Client: The target is an HTH iclR-type domain-containing protein from Halobacteria: MATGMTIDETESMVELLDWFAEQPCSCATVGHIADATGWSRETVRGNLKQLMAGGYAERRYKPTGEYRLIEDPRDD

The starting antibody Fv, numbered sequentially along each chain, is: VH: EVKLVESGGGLVQPGGSLKLSCATSGFSINEYGMYWVRQNSEKRLEWVAFISSKRGLIFYADIVKGRFTISRDNAKNTLYLQMSRLKSEDTAMYYCTRWFKRIKSPRDNYAYILDWGQGTLVTVSA VL: DIQMTQTTSSLSASLGDRVTISCRASQDISREVNWYQQKPDGTVKLLIFYASKLHSGVPSRFSGSGSGTDYSLTISNLEQEDIATYFCQQSYSLPITFGGGTKLEIL

A model of the two together, with the target as the first chain:
């Protein structure tokens, strides 16, 4: 349910989106994303918060931070 | 018509090495994720290694990490699995598989194995 | 890791019967379960994805259902070609995992 909100296409955001599109499962944890992209957990969480605010991602399991990418905001 | 044909399996002693190949046709392997999945003598299926479509992201099962290497040659449309320091528990039928994943909307996100090869048998025995 | 449990490892039925094969996930997987058929010769094919969606070319006598942690595959009007082992598999979170399989034999 995208709101049309523009995201910041920083290097870390682009790498998160690229990784998420190509990892095999629906969900991923902050730890998997941080390990795979090389960005800090804090940076990954900030990017996920921005995506969730725009409706492009959702949190599926709150205690461990499992997140699902719903839509790539860069796609037409 | 899609084909995935594995080869390179055989009998090997513990500590040995084998290189599996998966010749594919009917699709371009750089456009899909690819899994090696194995089935042991108890018929249990487990993933072994994955390589993603364009970026070539690589994932390994913990039990093979450091011993197996997945790779591909896009020009030859061929997937590989280099296995080293083989153990008896690596004995299995090894399947090459094409993974499909789609991210489009909340109700249109899917991920599954679209195609399986026929498998190649690896037996690790003293 | 998410465990996928198929409690029934083997089941026998007659031609024309309806059978249901169960699969339980160790956590809610939001219908991200797939079903595969492995014939006795080892050939494996996709049947059902996303709990209930029928893959192209699969006979309509196959259906899938379920939500949360509980999922099932139903085969109606059993035919000889349905002799196979059936596996569920989750795509919800890394790593992908499979159920232990349910072998179907026809009397």
């Amino acid at each position: 349910m995208a709101t049309g909100m523009t995201i910041d296409e920083t290097e870390s955001m682009v790498e998160l989106l690229d990784w998420f599109a190509e990892q095999p499962c629906s969900c991923a944890t902050v730890g998997h994303i941080a390990d795979a992209t090389g960005w800090s957990r804090e940076t990954v969480r900030g990017n996920l918060k921005q995506l969730m605010a725009g409706g492009y991602a959702e949190r599926r399991y709150k205690p461990t931070g499992e997140y699902r990418l719903i839509e790539d905001p860069r796609d037409d | 018509e899609v084909k995935l044909v594995e080869s390179g399996g055989g009998l090997v002693q513990p500590g040995g090495s084998l290189k599996l190949s998966c010749a594919t046709s009917g699709f371009s392997i750089n456009e899909y994720g690819m899994y090696w999945v194995r089935q042991n003598s108890e018929k249990r299926l487990e993933w072994v290694a994955f390589i993603s479509s364009k970026r070539g992201l690589i994932f390994y099962a913990d039990i093979v990490k450091g011993r197996f290497t997945i790779s591909r040659d896009n020009a030859k449309n061929t997937l590989y699995l280099q296995m080293s320091r083989l153990k008896s528990e690596d004995t299995a039928m090894y399947y090459c598989t094409r993974w499909f994943k789609r991210i489009k909307s909340p109700r249109d996100n899917y991920a599954y194995i679209l195609d399986w090869g026929q498998g190649t048998l690896v037996t690790v025995s003293a | 890791d998410i465990q996928m449990t198929q409690t029934t490892s083997s089941l026998s039925a007659s031609l024309g019967d309806r059978v249901t094969i169960s699969c339980r996930a160790s956590q809610d997987i939001s219908r991200e379960v797939n079903w595969y058929q492995q014939k006795p010769d080892g050939t494996v094919k996709l049947l059902i994805f996303y709990a209930s969606k029928l893959h192209s070319g699969v006979p309509s006598r196959f259906s899938g259902s379920g939500s949360g942690t509980d999922y099932s595959l139903t085969i109606s009007n059993l035919e000889q070609e349905d002799i196979a082992t059936y596996f569920c598999q989750q795509s919800y979170s890394l790593p992908i995992t499979f159920g232990g399989g349910t072998k179907l034999e026809i009397l």

Consultant: All the structures and binding outcomes here are computed predictions, not measurements.

Client: Would H:R55Y + L:S30N, on the heavy and light chains respectively, hurt the binder's grip?

Consultant: No, predicted binding holds steady, and the starting design remains the baseline. In CDR-H2, H:Tyr55 gives up arginine's salt bridge to target Asp18 but still rests against Asp18 and Glu22 (unprefixed residues are the target's). L:Asn30 preserves a hydrogen bond to Arg60, and L:Glu32 gains a salt bridge to Arg68, which may offset the loss.

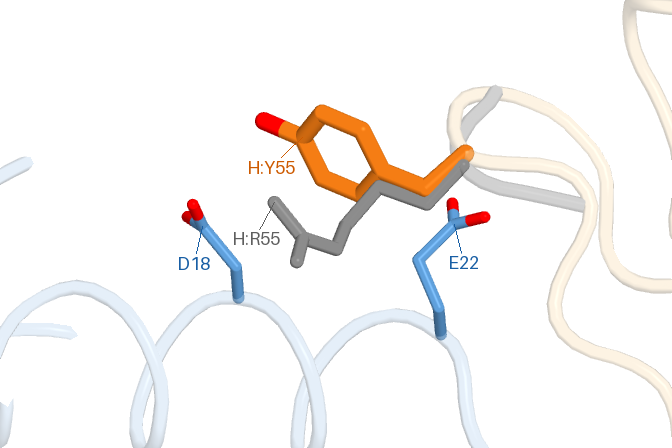
H:R55Y beside Asp18 and Glu22, with the old side chain gray, the new one orange and target residues blue. These views use one predicted model apiece and draw its polar contacts as dashes; the description keeps to bonds found in a majority of the models.

Client: Might L:E32P + L:S93T be expected to bind more poorly?

Consultant: Yes, poorer binding is expected. Proline in CDR-L1 cannot supply the hydrogen bond that L:Glu32 makes to Ser26. In CDR-L3, L:Thr93 leans on Glu66, which serine only grazes, but that apparently does not compensate.

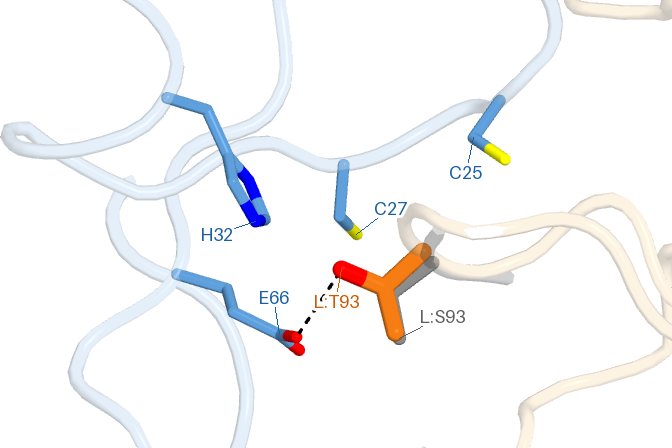
L:S93T with target Cys25, Cys27, His32 and Glu66.

Client: What does H:R55H + L:S93I do to affinity?

Consultant: It raises predicted affinity, making this candidate the baseline. Where serine hardly reaches the target, L:Ile93 lies against Cys27, Ala28, His32 and Glu66, plausibly burying more surface. H:His55 trades the Asp18 salt bridge for another hydrogen bond to Glu22, and H:Ile103 now meets Ile70. Either mutation could contribute.

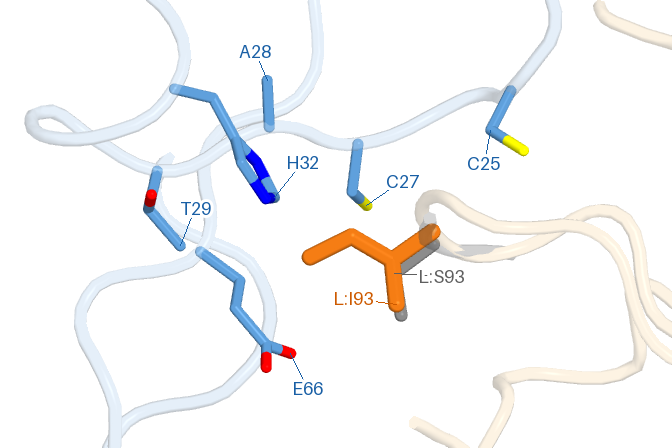
L:S93I among target Cys27, Ala28, His32 and Glu66.

Client: In your opinion, does H:H55R + L:E32D push affinity up or down?

Consultant: Neither direction, the predictions suggest, so the baseline stays. H:Arg55 recovers the Asp18 salt bridge at the cost of histidine's extra bond to Glu22, which looks like an even exchange. L:Asp32, though shorter than glutamate, still hydrogen-bonds to Ser26.

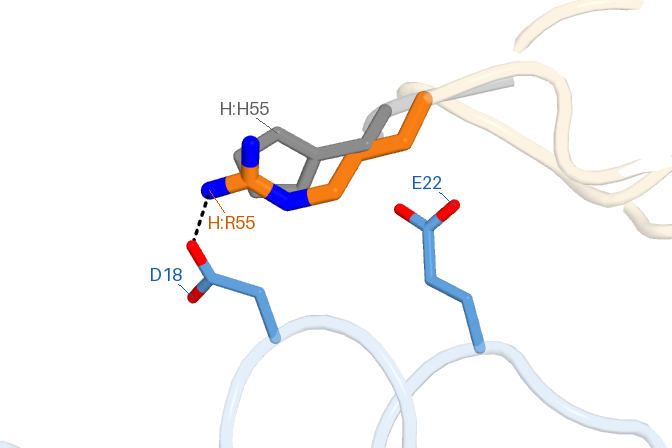
H:H55R next to target Asp18 and Glu22.

Client: True or false: H:L57G + L:S91T would boost affinity.

Consultant: False; predicted affinity goes down. Glycine removes the side chain that H:Leu57 lays against Trp19 in a target helix. Nearby, H:His55 loses its hold on Glu22, although H:Phe50 and H:Ser53 pick up contacts there. L:Thr91 keeps the backbone bond to Ser26, so the visible disruption is in CDR-H2, though neither mutation is tested alone.

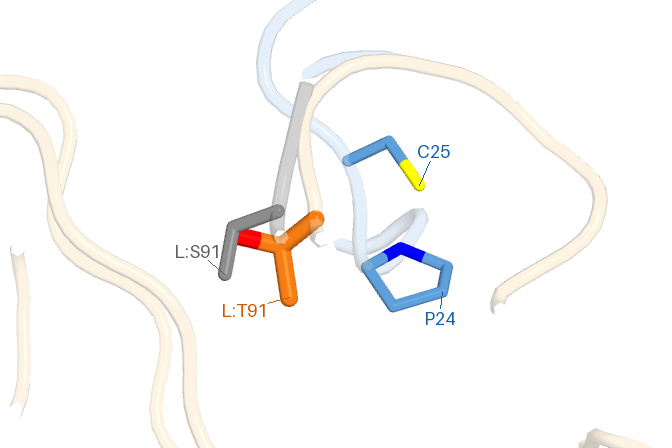
L:S91T near target Pro24 and Cys25.

Client: Would H:L57V + L:E32D loosen the binder's grip?

Consultant: No, binding is expected to hold steady, and neither mutation is carried forward. Unlike glycine, H:Val57 still reaches Trp19, suggesting that a smaller hydrophobic side chain suffices. L:Asp32 retains the Ser26 hydrogen bond. Elsewhere, L:Tyr92 loses a backbone bond to Ser26, while H:Asn109 bonds to the Leu69 backbone.

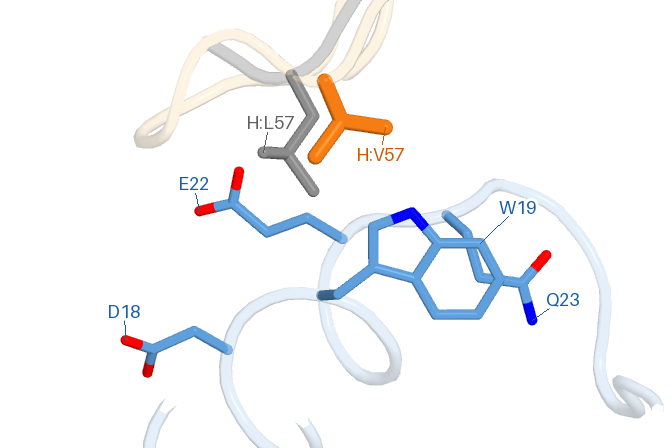
H:L57V with target Asp18, Trp19, Glu22 and Gln23.

Client: Might H:W99R + L:Y92W bind more poorly?

Consultant: Yes, far poorer binding is expected. In CDR-H3, H:Arg99 preserves tryptophan's contacts with Pro24, while L:Trp92 keeps most of tyrosine's but no longer rests against Glu66. However, the binder shifts on the target, and H:Lys101 loses its bonds to the Phe20 and Gln23 backbones. The new shapes may fit only by displacing their neighbors.

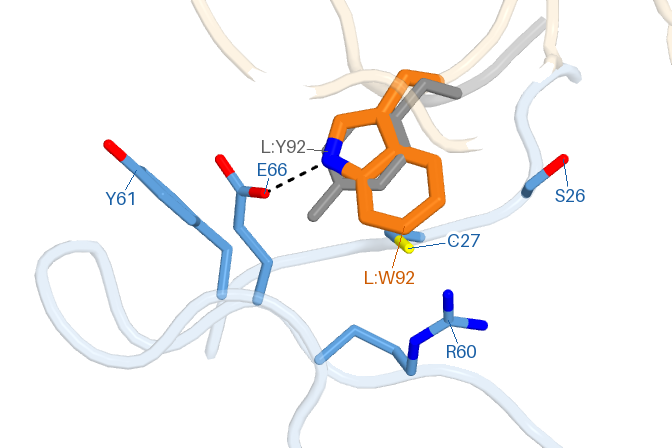
L:Y92W beside target Ser26, Cys27, Arg60 and Glu66.

Client: What does H:K104Y + L:Y92P do to affinity?

Consultant: It lowers predicted affinity sharply. Either residue at H:104 merely skims Ile70 and Glu71. L:Pro92 keeps backbone bonds to Ser26 and Cys27 but loses tyrosine's packing against Cys27, Arg60 and Glu66, along with its hydrogen bond to Glu66. H:Lys54, H:Pro106 and L:Gln27 also lose hydrogen bonds. Backbone pairing alone seems insufficient here.

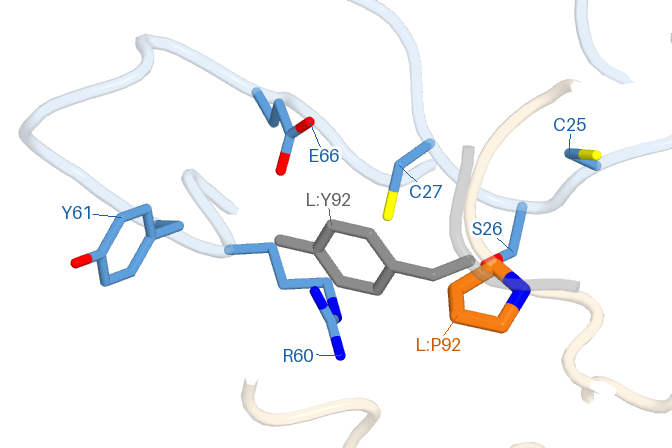
L:Y92P with target Ser26, Cys27, Arg60 and Glu66.

Client: Which way do you think H:F59Y + H:I103E pushes affinity?

Consultant: Neither way, as modelled. The H:59 ring stays on Trp19 but swaps Gln23 and Pro24 for His32 and Asp35. H:Glu103 abandons isoleucine's contacts with Ala21 and Leu69 through Glu71. New interactions, including a salt bridge from H:Lys65 to Asp35, may balance the losses. The baseline is unchanged.

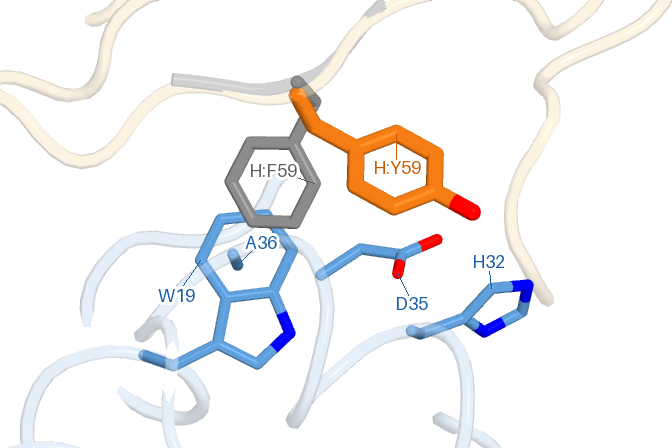
H:F59Y near target Trp19, His32, Asp35 and Ala36, with the old binder laid onto the new pose.

Client: True or false: L:D28L + L:I93H would raise affinity.

Consultant: False; computed affinity falls. Neither residue at L:28 makes lasting contact with the target. L:His93 keeps Cys27 and hydrogen-bonds to Glu66, but gives up isoleucine's packing against Ala28, His32 and Glu66. A polar bond may be a poor substitute for that broad fit.

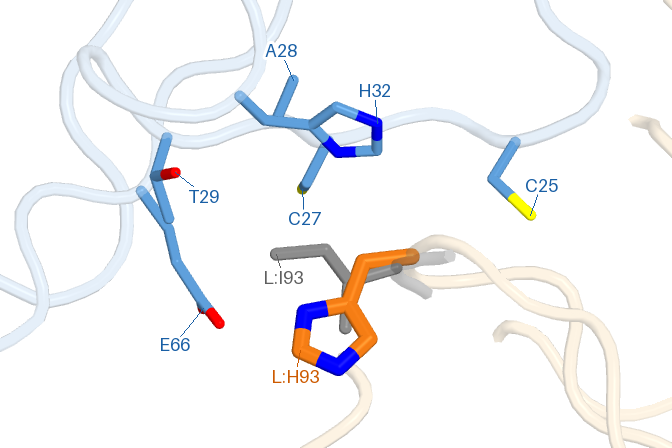
L:I93H among target Cys27, Ala28, His32 and Glu66.

Client: Would H:K101Y + H:N109D hurt the grip?

Consultant: Yes, it is predicted to weaken binding greatly. H:Lys101 bonds to the backbones of Phe20, Ala21, Gln23 and Cys25, where a helix ends and exposed carbonyls should suit a positive amine. Tyrosine contacts only Ala21 and Gln23. H:Asp109 gains a salt bridge to Arg68 and contact with Ser26, apparently too little to replace that network.

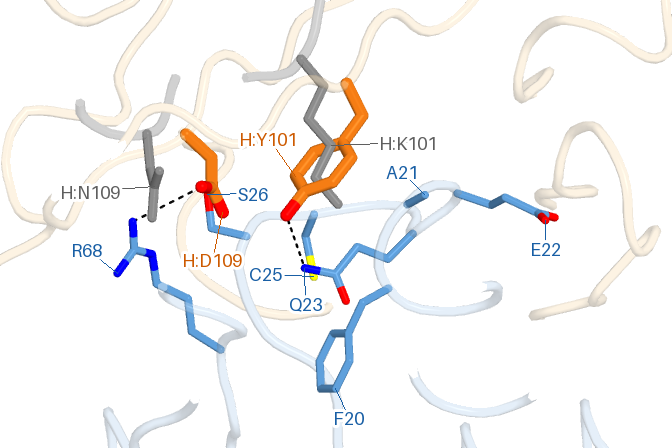
H:K101Y + H:N109D with target Phe20, Ala21, Gln23, Cys25, Ser26 and Arg68.

Client: Should we expect H:L57R + L:Y92F to bind more poorly?

Consultant: Yes, poorer binding is expected, even though H:Arg57 keeps Trp19 and adds salt bridges to Glu15 and Glu22. L:Phe92 preserves the ring packing but has no hydroxyl for Glu66, and its backbone bonds to Ser26 disappear. H:Trp99 also loses its bond to Pro24. Those losses may outweigh salt bridges, which often add little when exposed to water.

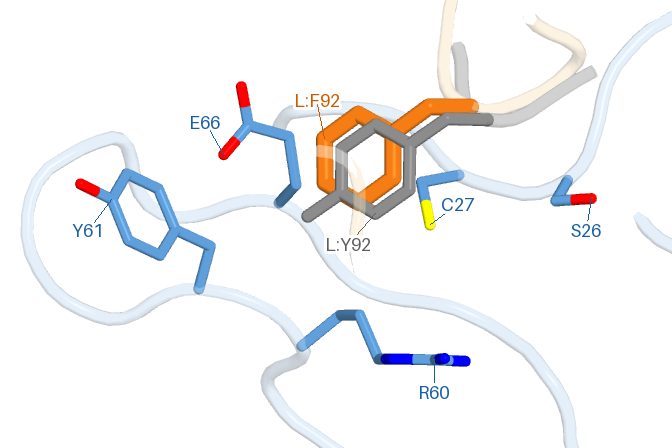
L:Y92F beside target Ser26, Cys27, Arg60 and Glu66.

Client: What happens to affinity with H:S53R + L:Y92R?

Consultant: Predicted affinity drops steeply. H:Arg53 settles against Glu22, which serine only brushes. L:Arg92 keeps the backbone bonds and forms a salt bridge with Glu66, but loses the ring's packing against Arg60 and Glu66 and puts a positive charge near Arg60. This patch of mixed charge probably suits a neutral ring better.

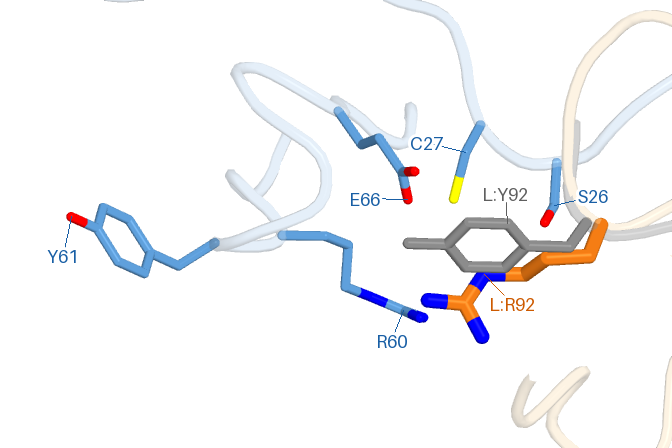
L:Y92R near target Ser26, Cys27, Arg60 and Glu66.

Client: In your view, does H:H55R + H:N109Y move affinity up or down?

Consultant: Neither, by the predictions, so the baseline stands. H:Arg55 again exchanges a Glu22 hydrogen bond for the Asp18 salt bridge. Where asparagine makes little contact, H:Tyr109 reaches Ser26 and Arg68 and bonds to the Leu69 backbone. Meanwhile H:Ile103 comes off Leu69 and Ile70, perhaps cancelling the gain.

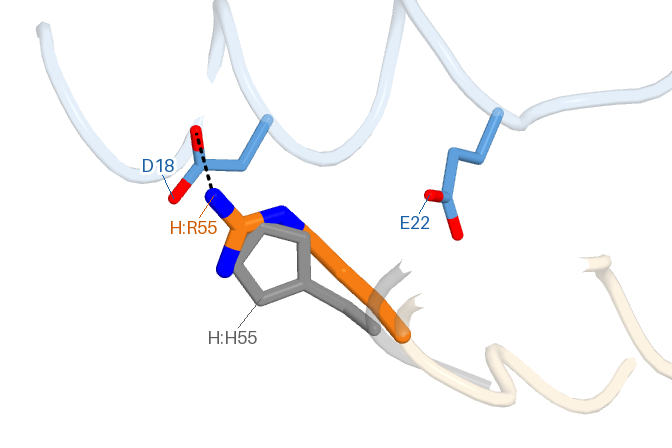
H:H55R with target Asp18 and Glu22.

Client: True or false: L:I93S + L:L94A would boost affinity.

Consultant: False; modelled affinity goes down. L:Ser93 offers a hydrogen bond to Glu66 in place of isoleucine's broad packing. L:Leu94 covers Trp19, Pro24 and Cys25, whereas alanine scarcely reaches Cys25. Shrinking both side chains probably leaves too much nonpolar surface uncovered.

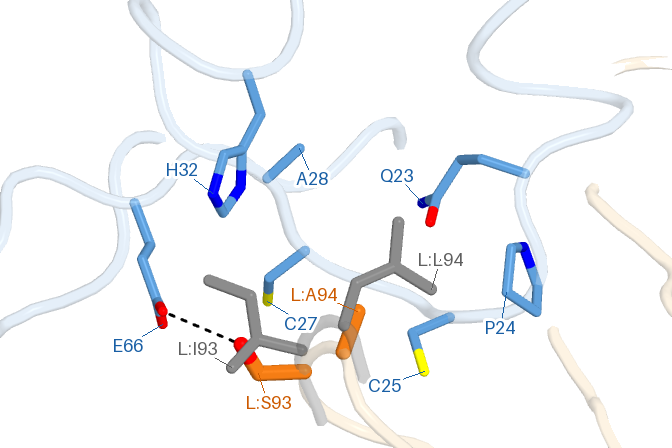
L:I93S + L:L94A among target Pro24, Cys25, Cys27, Ala28, His32 and Glu66.

Client: Would L:E32D + L:S91F hurt the binder's grip?

Consultant: No, it is predicted to improve it, and this candidate becomes the baseline. L:Phe91 keeps serine's backbone bond to Ser26 and now also presses against that residue, while L:Asp32 maintains its own bond there. L:E32D appears in two earlier neutral candidates, so the added packing is a plausible explanation, but the gain is seen only for the pair.

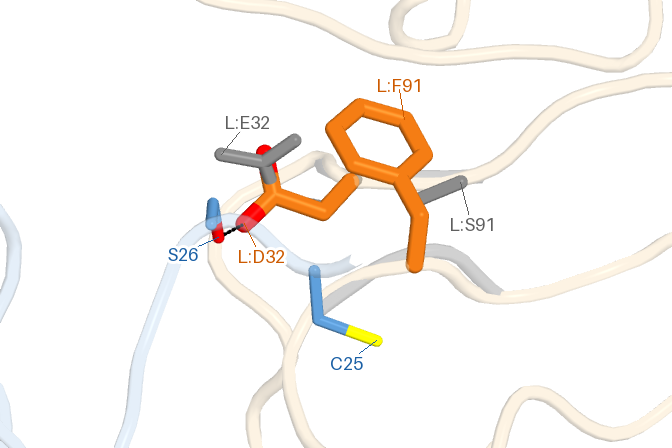
L:S91F + L:E32D beside target Cys25 and Ser26.

Client: Might H:P106D + H:A111Q bind more poorly?

Consultant: Yes, weaker binding is expected. H:Asp106 gains a salt bridge to Arg68, but loses proline's backbone bond there and its contact with Ile70, and sits near the like-charged Glu58. H:Gln111 adds hydrogen bonds to Cys25 and Ser26 that alanine lacks, while H:Trp99 loses its bond to Pro24. Repulsion and lost contacts may outweigh the additions.

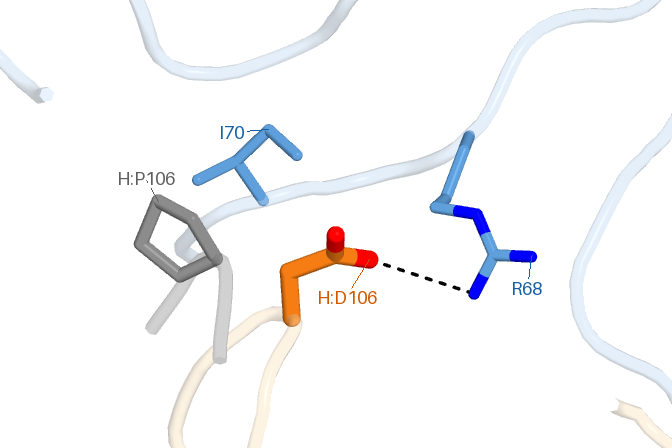
H:P106D next to target Arg68 and Ile70.

Client: What does L:D32H + L:I93F do to affinity?

Consultant: It lowers predicted affinity. L:His32 loses aspartate's hydrogen bond to Ser26 and only grazes Ser26 and Arg68. L:Phe93 keeps all of isoleucine's partners and adds Thr29. The missing bond echoes the candidate with L:E32P, although the bulkier ring could also carry a cost.

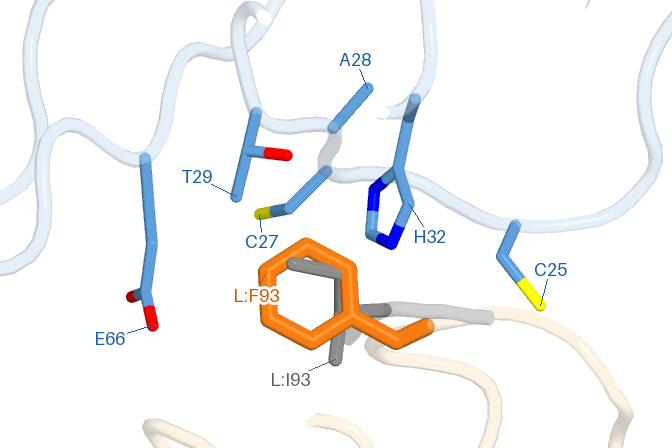
L:I93F among target Cys27, Ala28, Thr29, His32 and Glu66.

Client: Which design comes out best overall?

Consultant: The one carrying H:R55H + L:E32D + L:S91F + L:S93I. It is predicted to bind far better than the start, with a confidently modelled interface. Its sequence is: VH: EVKLVESGGGLVQPGGSLKLSCATSGFSINEYGMYWVRQNSEKRLEWVAFISSKHGLIFYADIVKGRFTISRDNAKNTLYLQMSRLKSEDTAMYYCTRWFKRIKSPRDNYAYILDWGQGTLVTVSA VL: DIQMTQTTSSLSASLGDRVTISCRASQDISRDVNWYQQKPDGTVKLLIFYASKLHSGVPSRFSGSGSGTDYSLTISNLEQEDIATYFCQQFYILPITFGGGTKLEIL

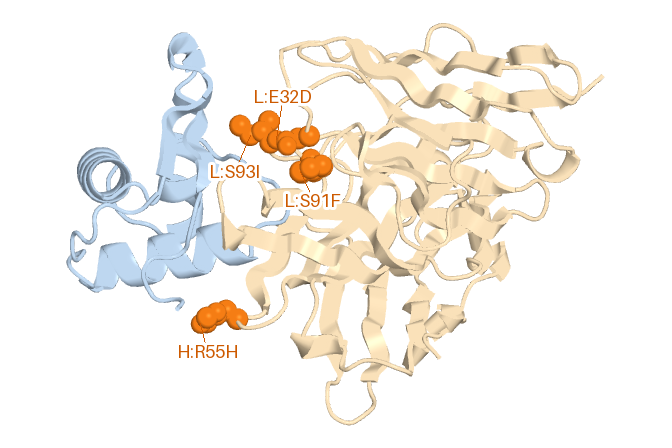
The whole final complex, with the target pale blue, the binder pale orange and side chains that differ from the start as orange spheres.

Client: So what does this target want from a binder?

Consultant: The predictions favor a close hold on the loop from Gln23 to Ala28, though paired mutations make each position's role an inference. In the light chain, that means backbone bonds from L:91 and L:92 to Ser26 and Cys27, with phenylalanine at L:91 and tyrosine at L:92, whose hydroxyl can reach Glu66. They also favor branched hydrophobic side chains at L:93 and L:94, and aspartate or glutamate at L:32 to bond with Ser26.

In the heavy chain, they favor H:Trp99 on Pro24, H:Lys101 at the end of the helix, H:Pro106 against Ile70, and leucine or valine at H:57 against Trp19. H:55 is more forgiving, accommodating histidine, arginine or tyrosine.

They argue against replacing L:Tyr92, trimming hydrophobic contacts down to glycine, alanine or serine, and placing like charges near Arg60 or Glu58. They also give little reward for a new salt bridge that comes at the expense of existing packing and backbone hydrogen bonds.